Substitutions in a minibinder against an ABM domain-containing protein

The target is an ABM domain-containing protein from Gammaproteobacteria, possibly one domain of a longer chain: MSILVQFQFNHAHENSQLIKDFFTEILPDTRSFDGNISAHLFQNSQVDKALVLYEEWQSEAHFKNYIGWRKDIGDFDRLGALLAQEPNISILSKEV

The starting binder has 83 residues: GNELSDEAVRRFARVMLRVVPGFPEEDLEAIAERMREVARRAEAPLPLDVPFGYGVAAARRRGLVTDEQAKELVRAVKEEARR

This is the structural model for those sequences.
Amino acid sequence: MSILVQFQFNHAHENSQLIKDFFTEILPDTRSFDGNISAHLFQNSQVDKALVLYEEWQSEAHFKNYIGWRKDIGDFDRLGALLAQEPNISILSKEV
Amino acid sequence: GNELSDEAVRRFARVMLRVVPGFPEEDLEAIAERMREVARRAEAPLPLDVPFGYGVAAARRRGLVTDEQAKELVRAVKEEARR
């Protein structure tokens, strides 16, 4: 059963471009990872400097394998250094 | 922002060459410039392991290290940065 994962990012205003650059660099590998359906970074049009990442995965197990890989190669340490606090992560299943 | 010292760059290079003997010098120079750029663009202080992490990622993106070498490099640069 496919899932939608939402990441809401908290960051200092001055790091916004570095965060966008970071995702420009890494999302091609996300889209190529086993079980990925899609991955896109969005700017909230109504809340200044709010970035939201949406990823679709074939299953939660696929998503967890991907997250483990990103952690192992240091990408989440790099991202964390750009954020004011941990991102808010929601794992969503379609209801309708 | 922060400026990455020549000494920090040399420390990264030593770790890189220990894990990947023979890593190309011109690629090391390009990676050093990438790490300096990240440090210069940061508006808040970054721990040294952050620009080092960008150096490892740059090596990986250049196809010059395997995923297993990248895992070892991440561990080794964190140890180096804590000094």

The site is mostly helical. On the target, acidic residues such as D21, E25, D29, D72, D75 and D77 lie among the basic R70 and R78 and the nonpolar L18, W69, I73 and A81. The binder approaches it chiefly with helices 3 and 4, while helix 2 and the following loop reach the target's E14, L18 and D21.

The structures and binding effects described here all come from computation, not from experiment. Each round makes one substitution in the template, the best design so far, and is judged against it.

Round 1. R61E in the binder's helix 3 lowers computed binding. The arginine rests against the target's E25, hydrogen-bonds to its backbone and forms salt bridges with E25 and D29. With glutamate, no reliable complex is predicted. The likely cause is the charge reversal, which would replace attraction to these acidic residues with repulsion.

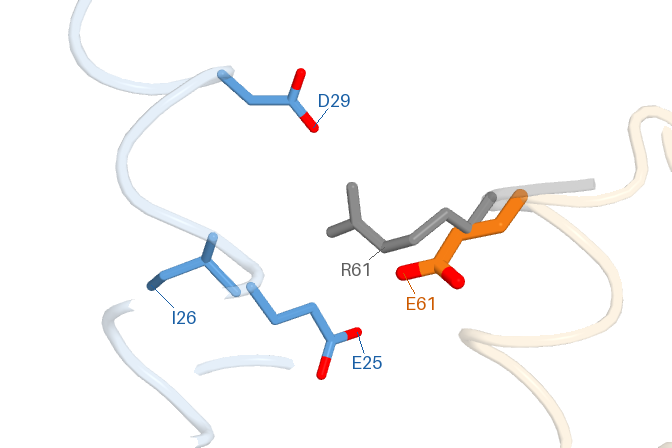
R61E beside the target's E25, I26 and D29, with the old side chain in gray, the new one in orange and target residues in blue. Here and below, any dashes link polar atoms that lie close in one sampled model; the discussion ignores those that don't recur across predictions.

Round 2. A57S, also in helix 3, underperforms in silico. The alanine's methyl group sits against the target's R78, whereas the serine variant has no dependable binding mode. Serine is more polar and less favorable in a helix, and either property might matter, but there are no new contacts to inspect.

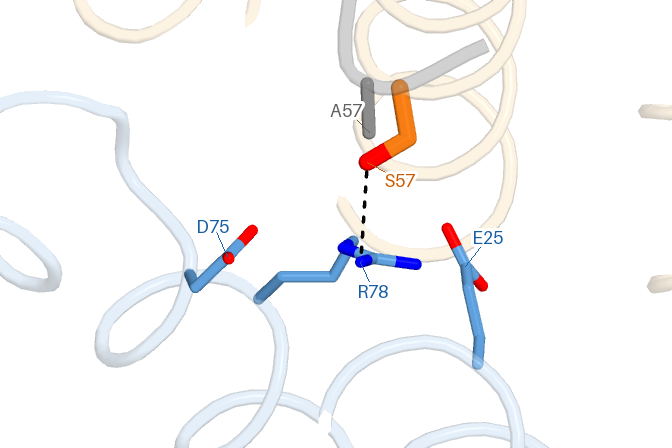
A57S with the target's E25, D75 and R78.

Round 3. V74L in helix 4 leaves computed binding about level, so valine stays. Valine touches the target's I73 and G74, while leucine touches only I73. Elsewhere, the binder's D67 gains contact with I73, and its R60 loses a salt bridge to the target's D29. Either aliphatic side chain appears adequate here.

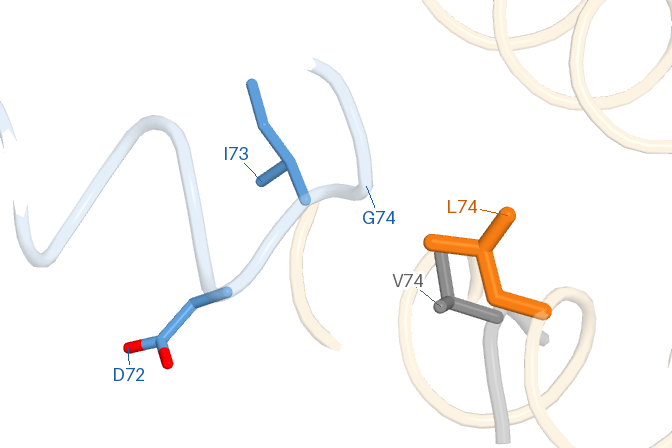
V74L with the target's D72, I73 and G74.

Round 4. K71Q in helix 4 is expected to hurt. The lysine lies along the target's D72 and makes a salt bridge with it, and with glutamine the binder cannot be placed with confidence. Glutamine can donate hydrogen bonds but has no charge, suggesting that this template relies on the attraction to D72.

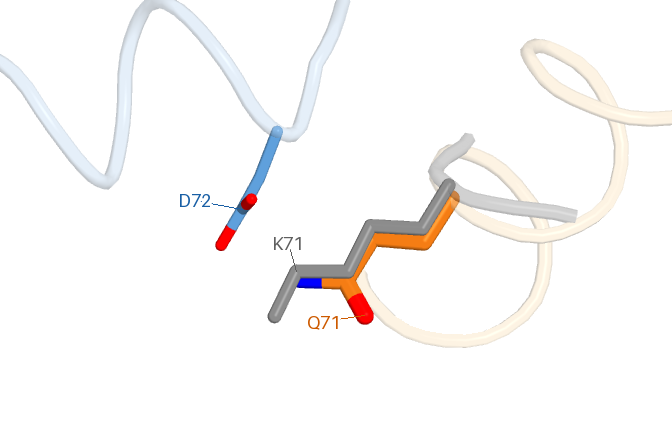
K71Q near the target's D72, with the variant overlaid on the earlier design's pose.

Round 5. With A57Q, computed binding goes down. Alanine's compact contact with the target's R78 gives way to an uncertain complex. The longer glutamine may be hard to accommodate, although size cannot account for the earlier result with serine.

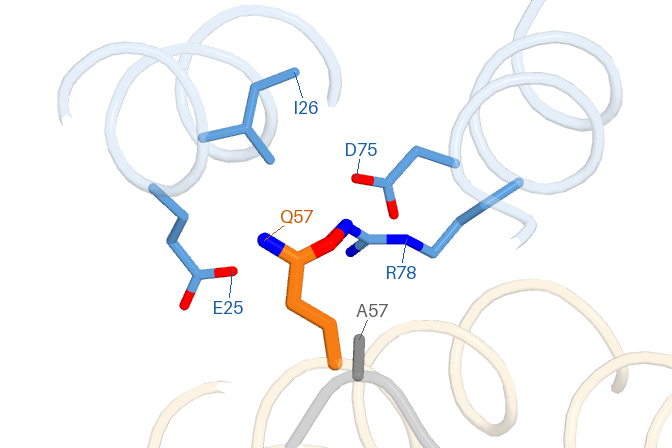
A57Q with the target's E25, I26, D75 and R78.

Round 6. D67F in helix 4 underperforms the template in silico. Aspartate hydrogen-bonds to the target's W69, which the phenylalanine side chain cannot do, and the variant finds no convincing placement. A ring might seem well suited to the target's nearby W69 and I73, but losing all polar bonding at this position may cost more than the ring offers.

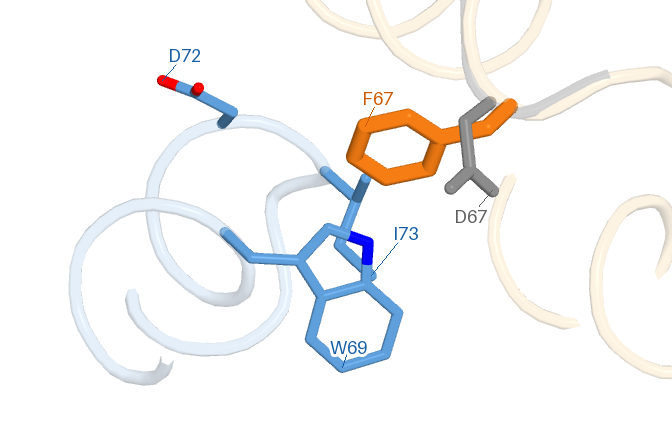
D67F near the target's W69, D72 and I73, with the variant overlaid on the earlier design's pose.

Round 7. K78Q in helix 4 makes little difference to predicted binding, and lysine is kept. Its salt bridge with the target's D77 becomes a hydrogen bond to the same residue, while the binder's D67 loses its hydrogen bond to the target's W69. A neutral polar partner seems sufficient for D77. The same exchange fared worse at position 71, so each salt bridge needs its own test.

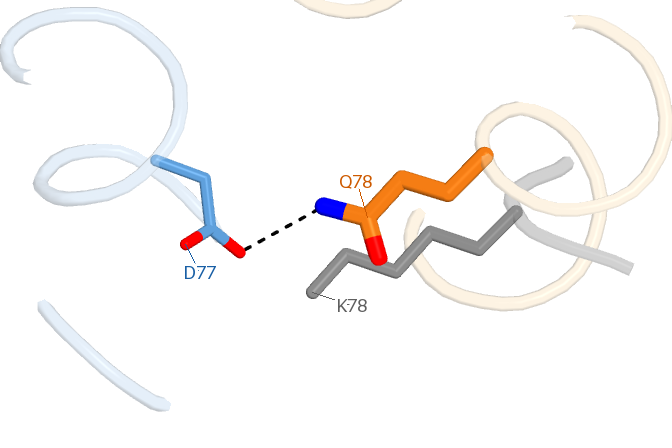
K78Q with the target's D77.

Round 8. A57W is predicted to hurt binding. Where alanine fits against the target's R78, tryptophan yields no trustworthy complex. An indole ring can stack with arginine, but it needs room, and this spot probably has too little.

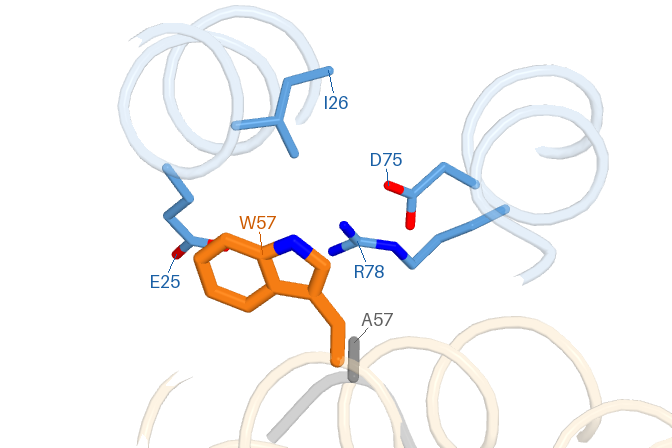
A57W with the target's E25, I26, D75 and R78.

Round 9. Computed binding falls with V50F in helix 3. Valine makes a nonpolar contact with the target's A81, and the phenylalanine variant has no well-defined docking position. Both side chains are hydrophobic, so shape is the likelier issue: the ring may hold the two helices apart.

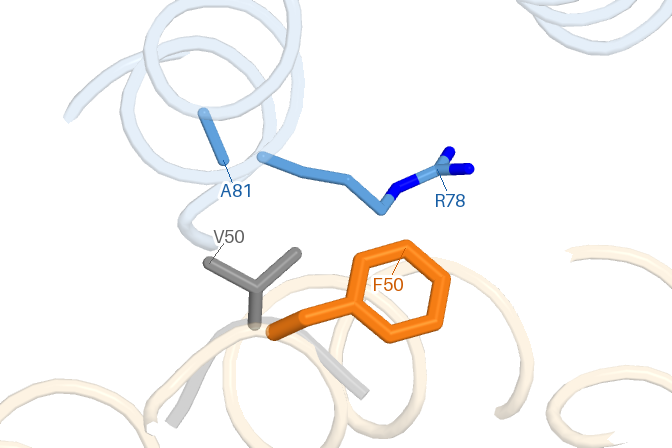
V50F with the target's R78 and A81.

Round 10. D67Y sends computed binding sharply up and becomes the template. In place of aspartate's hydrogen bond to the target's W69, tyrosine lies against W69, D72 and I73 and hydrogen-bonds to D72. The binder's K71 loses its salt bridge with D72, a loss this design evidently absorbs. Tyrosine differs from the phenylalanine of round 6 only by a hydroxyl, which suggests that the ring pays off when a polar group anchors it.

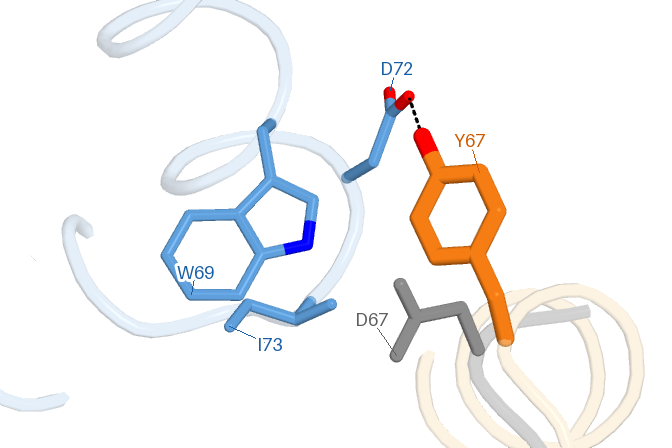
D67Y with the target's W69, D72 and I73.

Round 11. G53Q in helix 3 outperforms the template in silico and is carried forward with Y67. Glycine only grazes the target's R78, whereas glutamine settles against it. The added side chain probably fills unused space, and replacing a flexible glycine may also steady the helix.

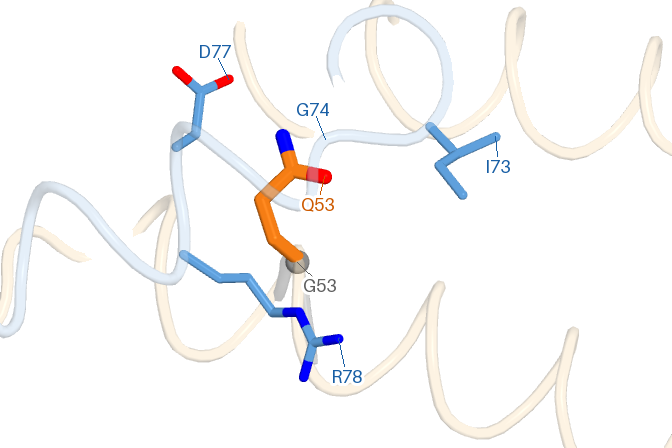
G53Q with the target's I73, G74, D77 and R78.

Round 12. Y67E brings a large drop in computed binding. Glutamate hydrogen-bonds to the target's W69, as the original aspartate did, but gives up tyrosine's close fit against W69, D72 and I73 and its hydrogen bond to D72. The binder's R60 also loses contact with the target's I73. Polar bonding alone appears to be a poor replacement for a ring with a hydroxyl, so Y67 stays.

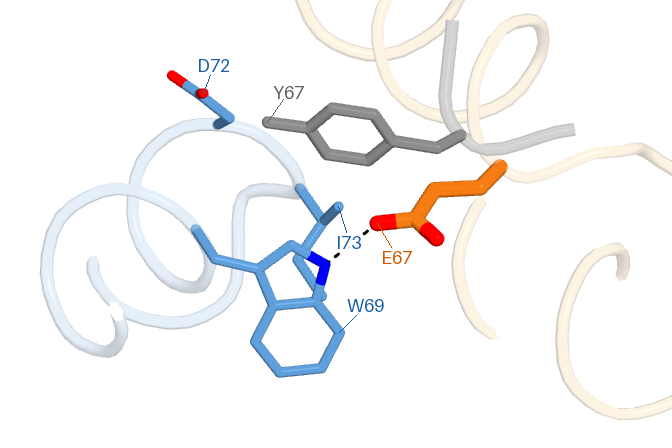
Y67E with the target's W69, D72 and I73.

Round 13. A57D performs about the same as the template in silico and is not adopted. Aspartate keeps alanine's contact with the target's R78 and adds a salt bridge to it, but sits close to the target's acidic E25 and D75. The binder's R60 loses its salt bridge with D75 and moves away from R78, while the binder's R61 draws near the target's like-charged R70 and R78. The gains and penalties plausibly cancel.

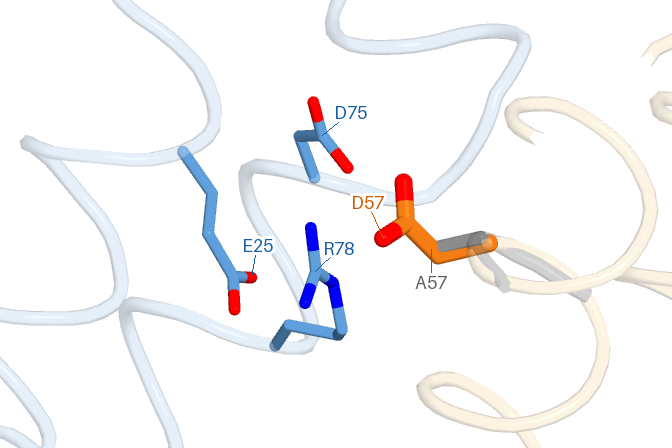
A57D with the target's E25, D75 and R78.

Round 14. A57S, now on the template carrying Y67 and Q53, is again expected to hurt. This time the contacts can be read: serine trades alanine's snug fit against the target's R78 for hydrogen bonds to E25 and R78. The binder's R60 again shifts from the target's R78 and loses its salt bridge with D75. Aspartate may have offset that loss with a salt bridge of its own, where serine's hydrogen bonds seem to fall short.

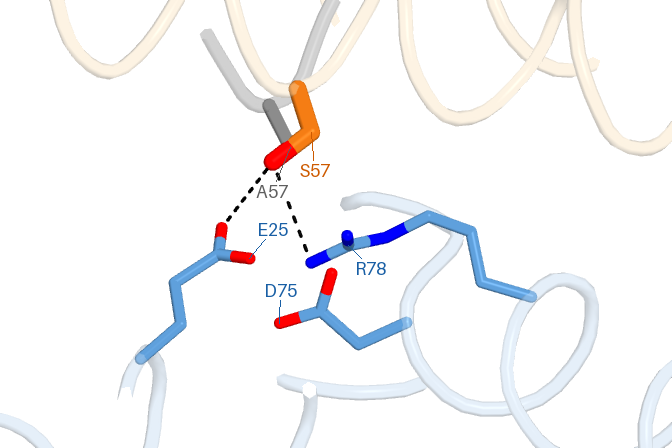
A57S with the target's E25, D75 and R78.

Round 15. Computed binding goes down steeply with R60E in helix 3. The arginine touches the target's I73 and pairs with D75, despite lying near the positive R70 and R78. Glutamate might be expected to suit those two arginines, yet no credible complex emerges. Repulsion from D75 and the lost contact with I73 probably outweigh any benefit.

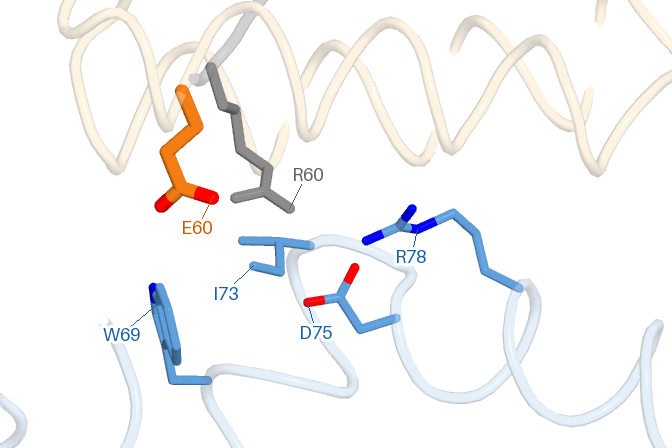
R60E with the target's W69, I73, D75 and R78.

Round 16. A44P, in the binder's loop between helices 2 and 3, far outperforms the template in silico and is kept. Neither alanine nor proline makes a lasting contact with the target. Elsewhere, the binder's Q53 gains contact with the target's D77, and its R61 regains a salt bridge with the target's E25. Proline restricts the backbone and may hold the loop in a shape that seats helix 3 better, though no direct contact explains the gain.

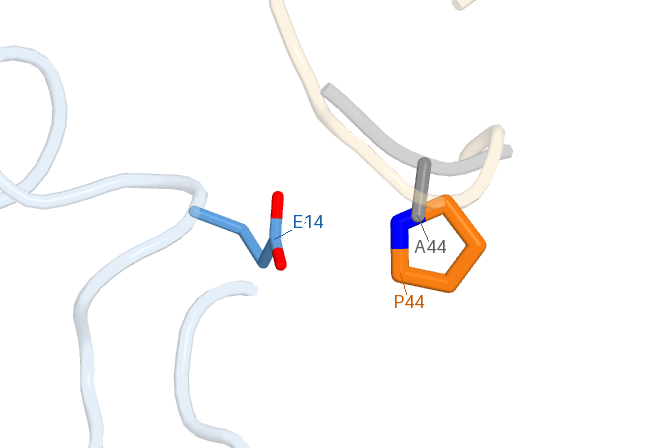
A44P with the target's E14.

The best design combines D67Y, G53Q and A44P. Its interface is modelled with confidence, and its predicted binding is far better than that of the starting binder: GNELSDEAVRRFARVMLRVVPGFPEEDLEAIAERMREVARRAEPPLPLDVPFQYGVAAARRRGLVTYEQAKELVRAVKEEARR

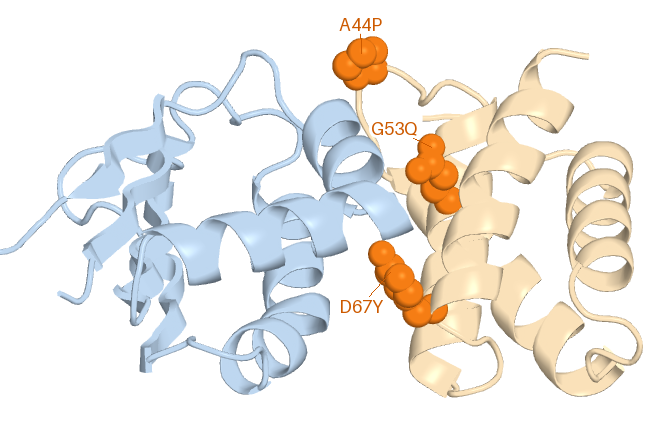
The whole final complex, with the target in pale blue, the binder in pale orange and the side chains that differ from the start as orange spheres.

Against this target, the predictions favor a binder whose helices 3 and 4 cover the surface from W69 to A81. In helix 4, position 67 does best with tyrosine, which both covers the target's W69 and I73 and hydrogen-bonds to D72. Phenylalanine and acidic residues serve less well. Lysine is preferred to glutamine at 71, though this was tested only before Y67 arrived. Position 74 accepts valine or leucine against the target's I73, and 78 accepts lysine or glutamine opposite D77.

In helix 3, the predictions favor valine over a bulky ring at 50, facing the target's A81, and glutamine at 53 and alanine at 57, alongside Y54, against the target's R78. Aspartate is tolerated at 57, but serine is best avoided, as were glutamine and tryptophan on the starting template. The binder's R60 and R61 should stay, since they pair with the target's D75 and E25 and charge reversal at either is predicted to hurt.

At the other end of the site, the binder's R41 meets the target's L18 and D21, and the loop residues E43 and L46 reach E14, N15 and A81, though none of these binder positions was varied. Within that loop, the predictions strongly favor proline at 44, even without a steady contact of its own.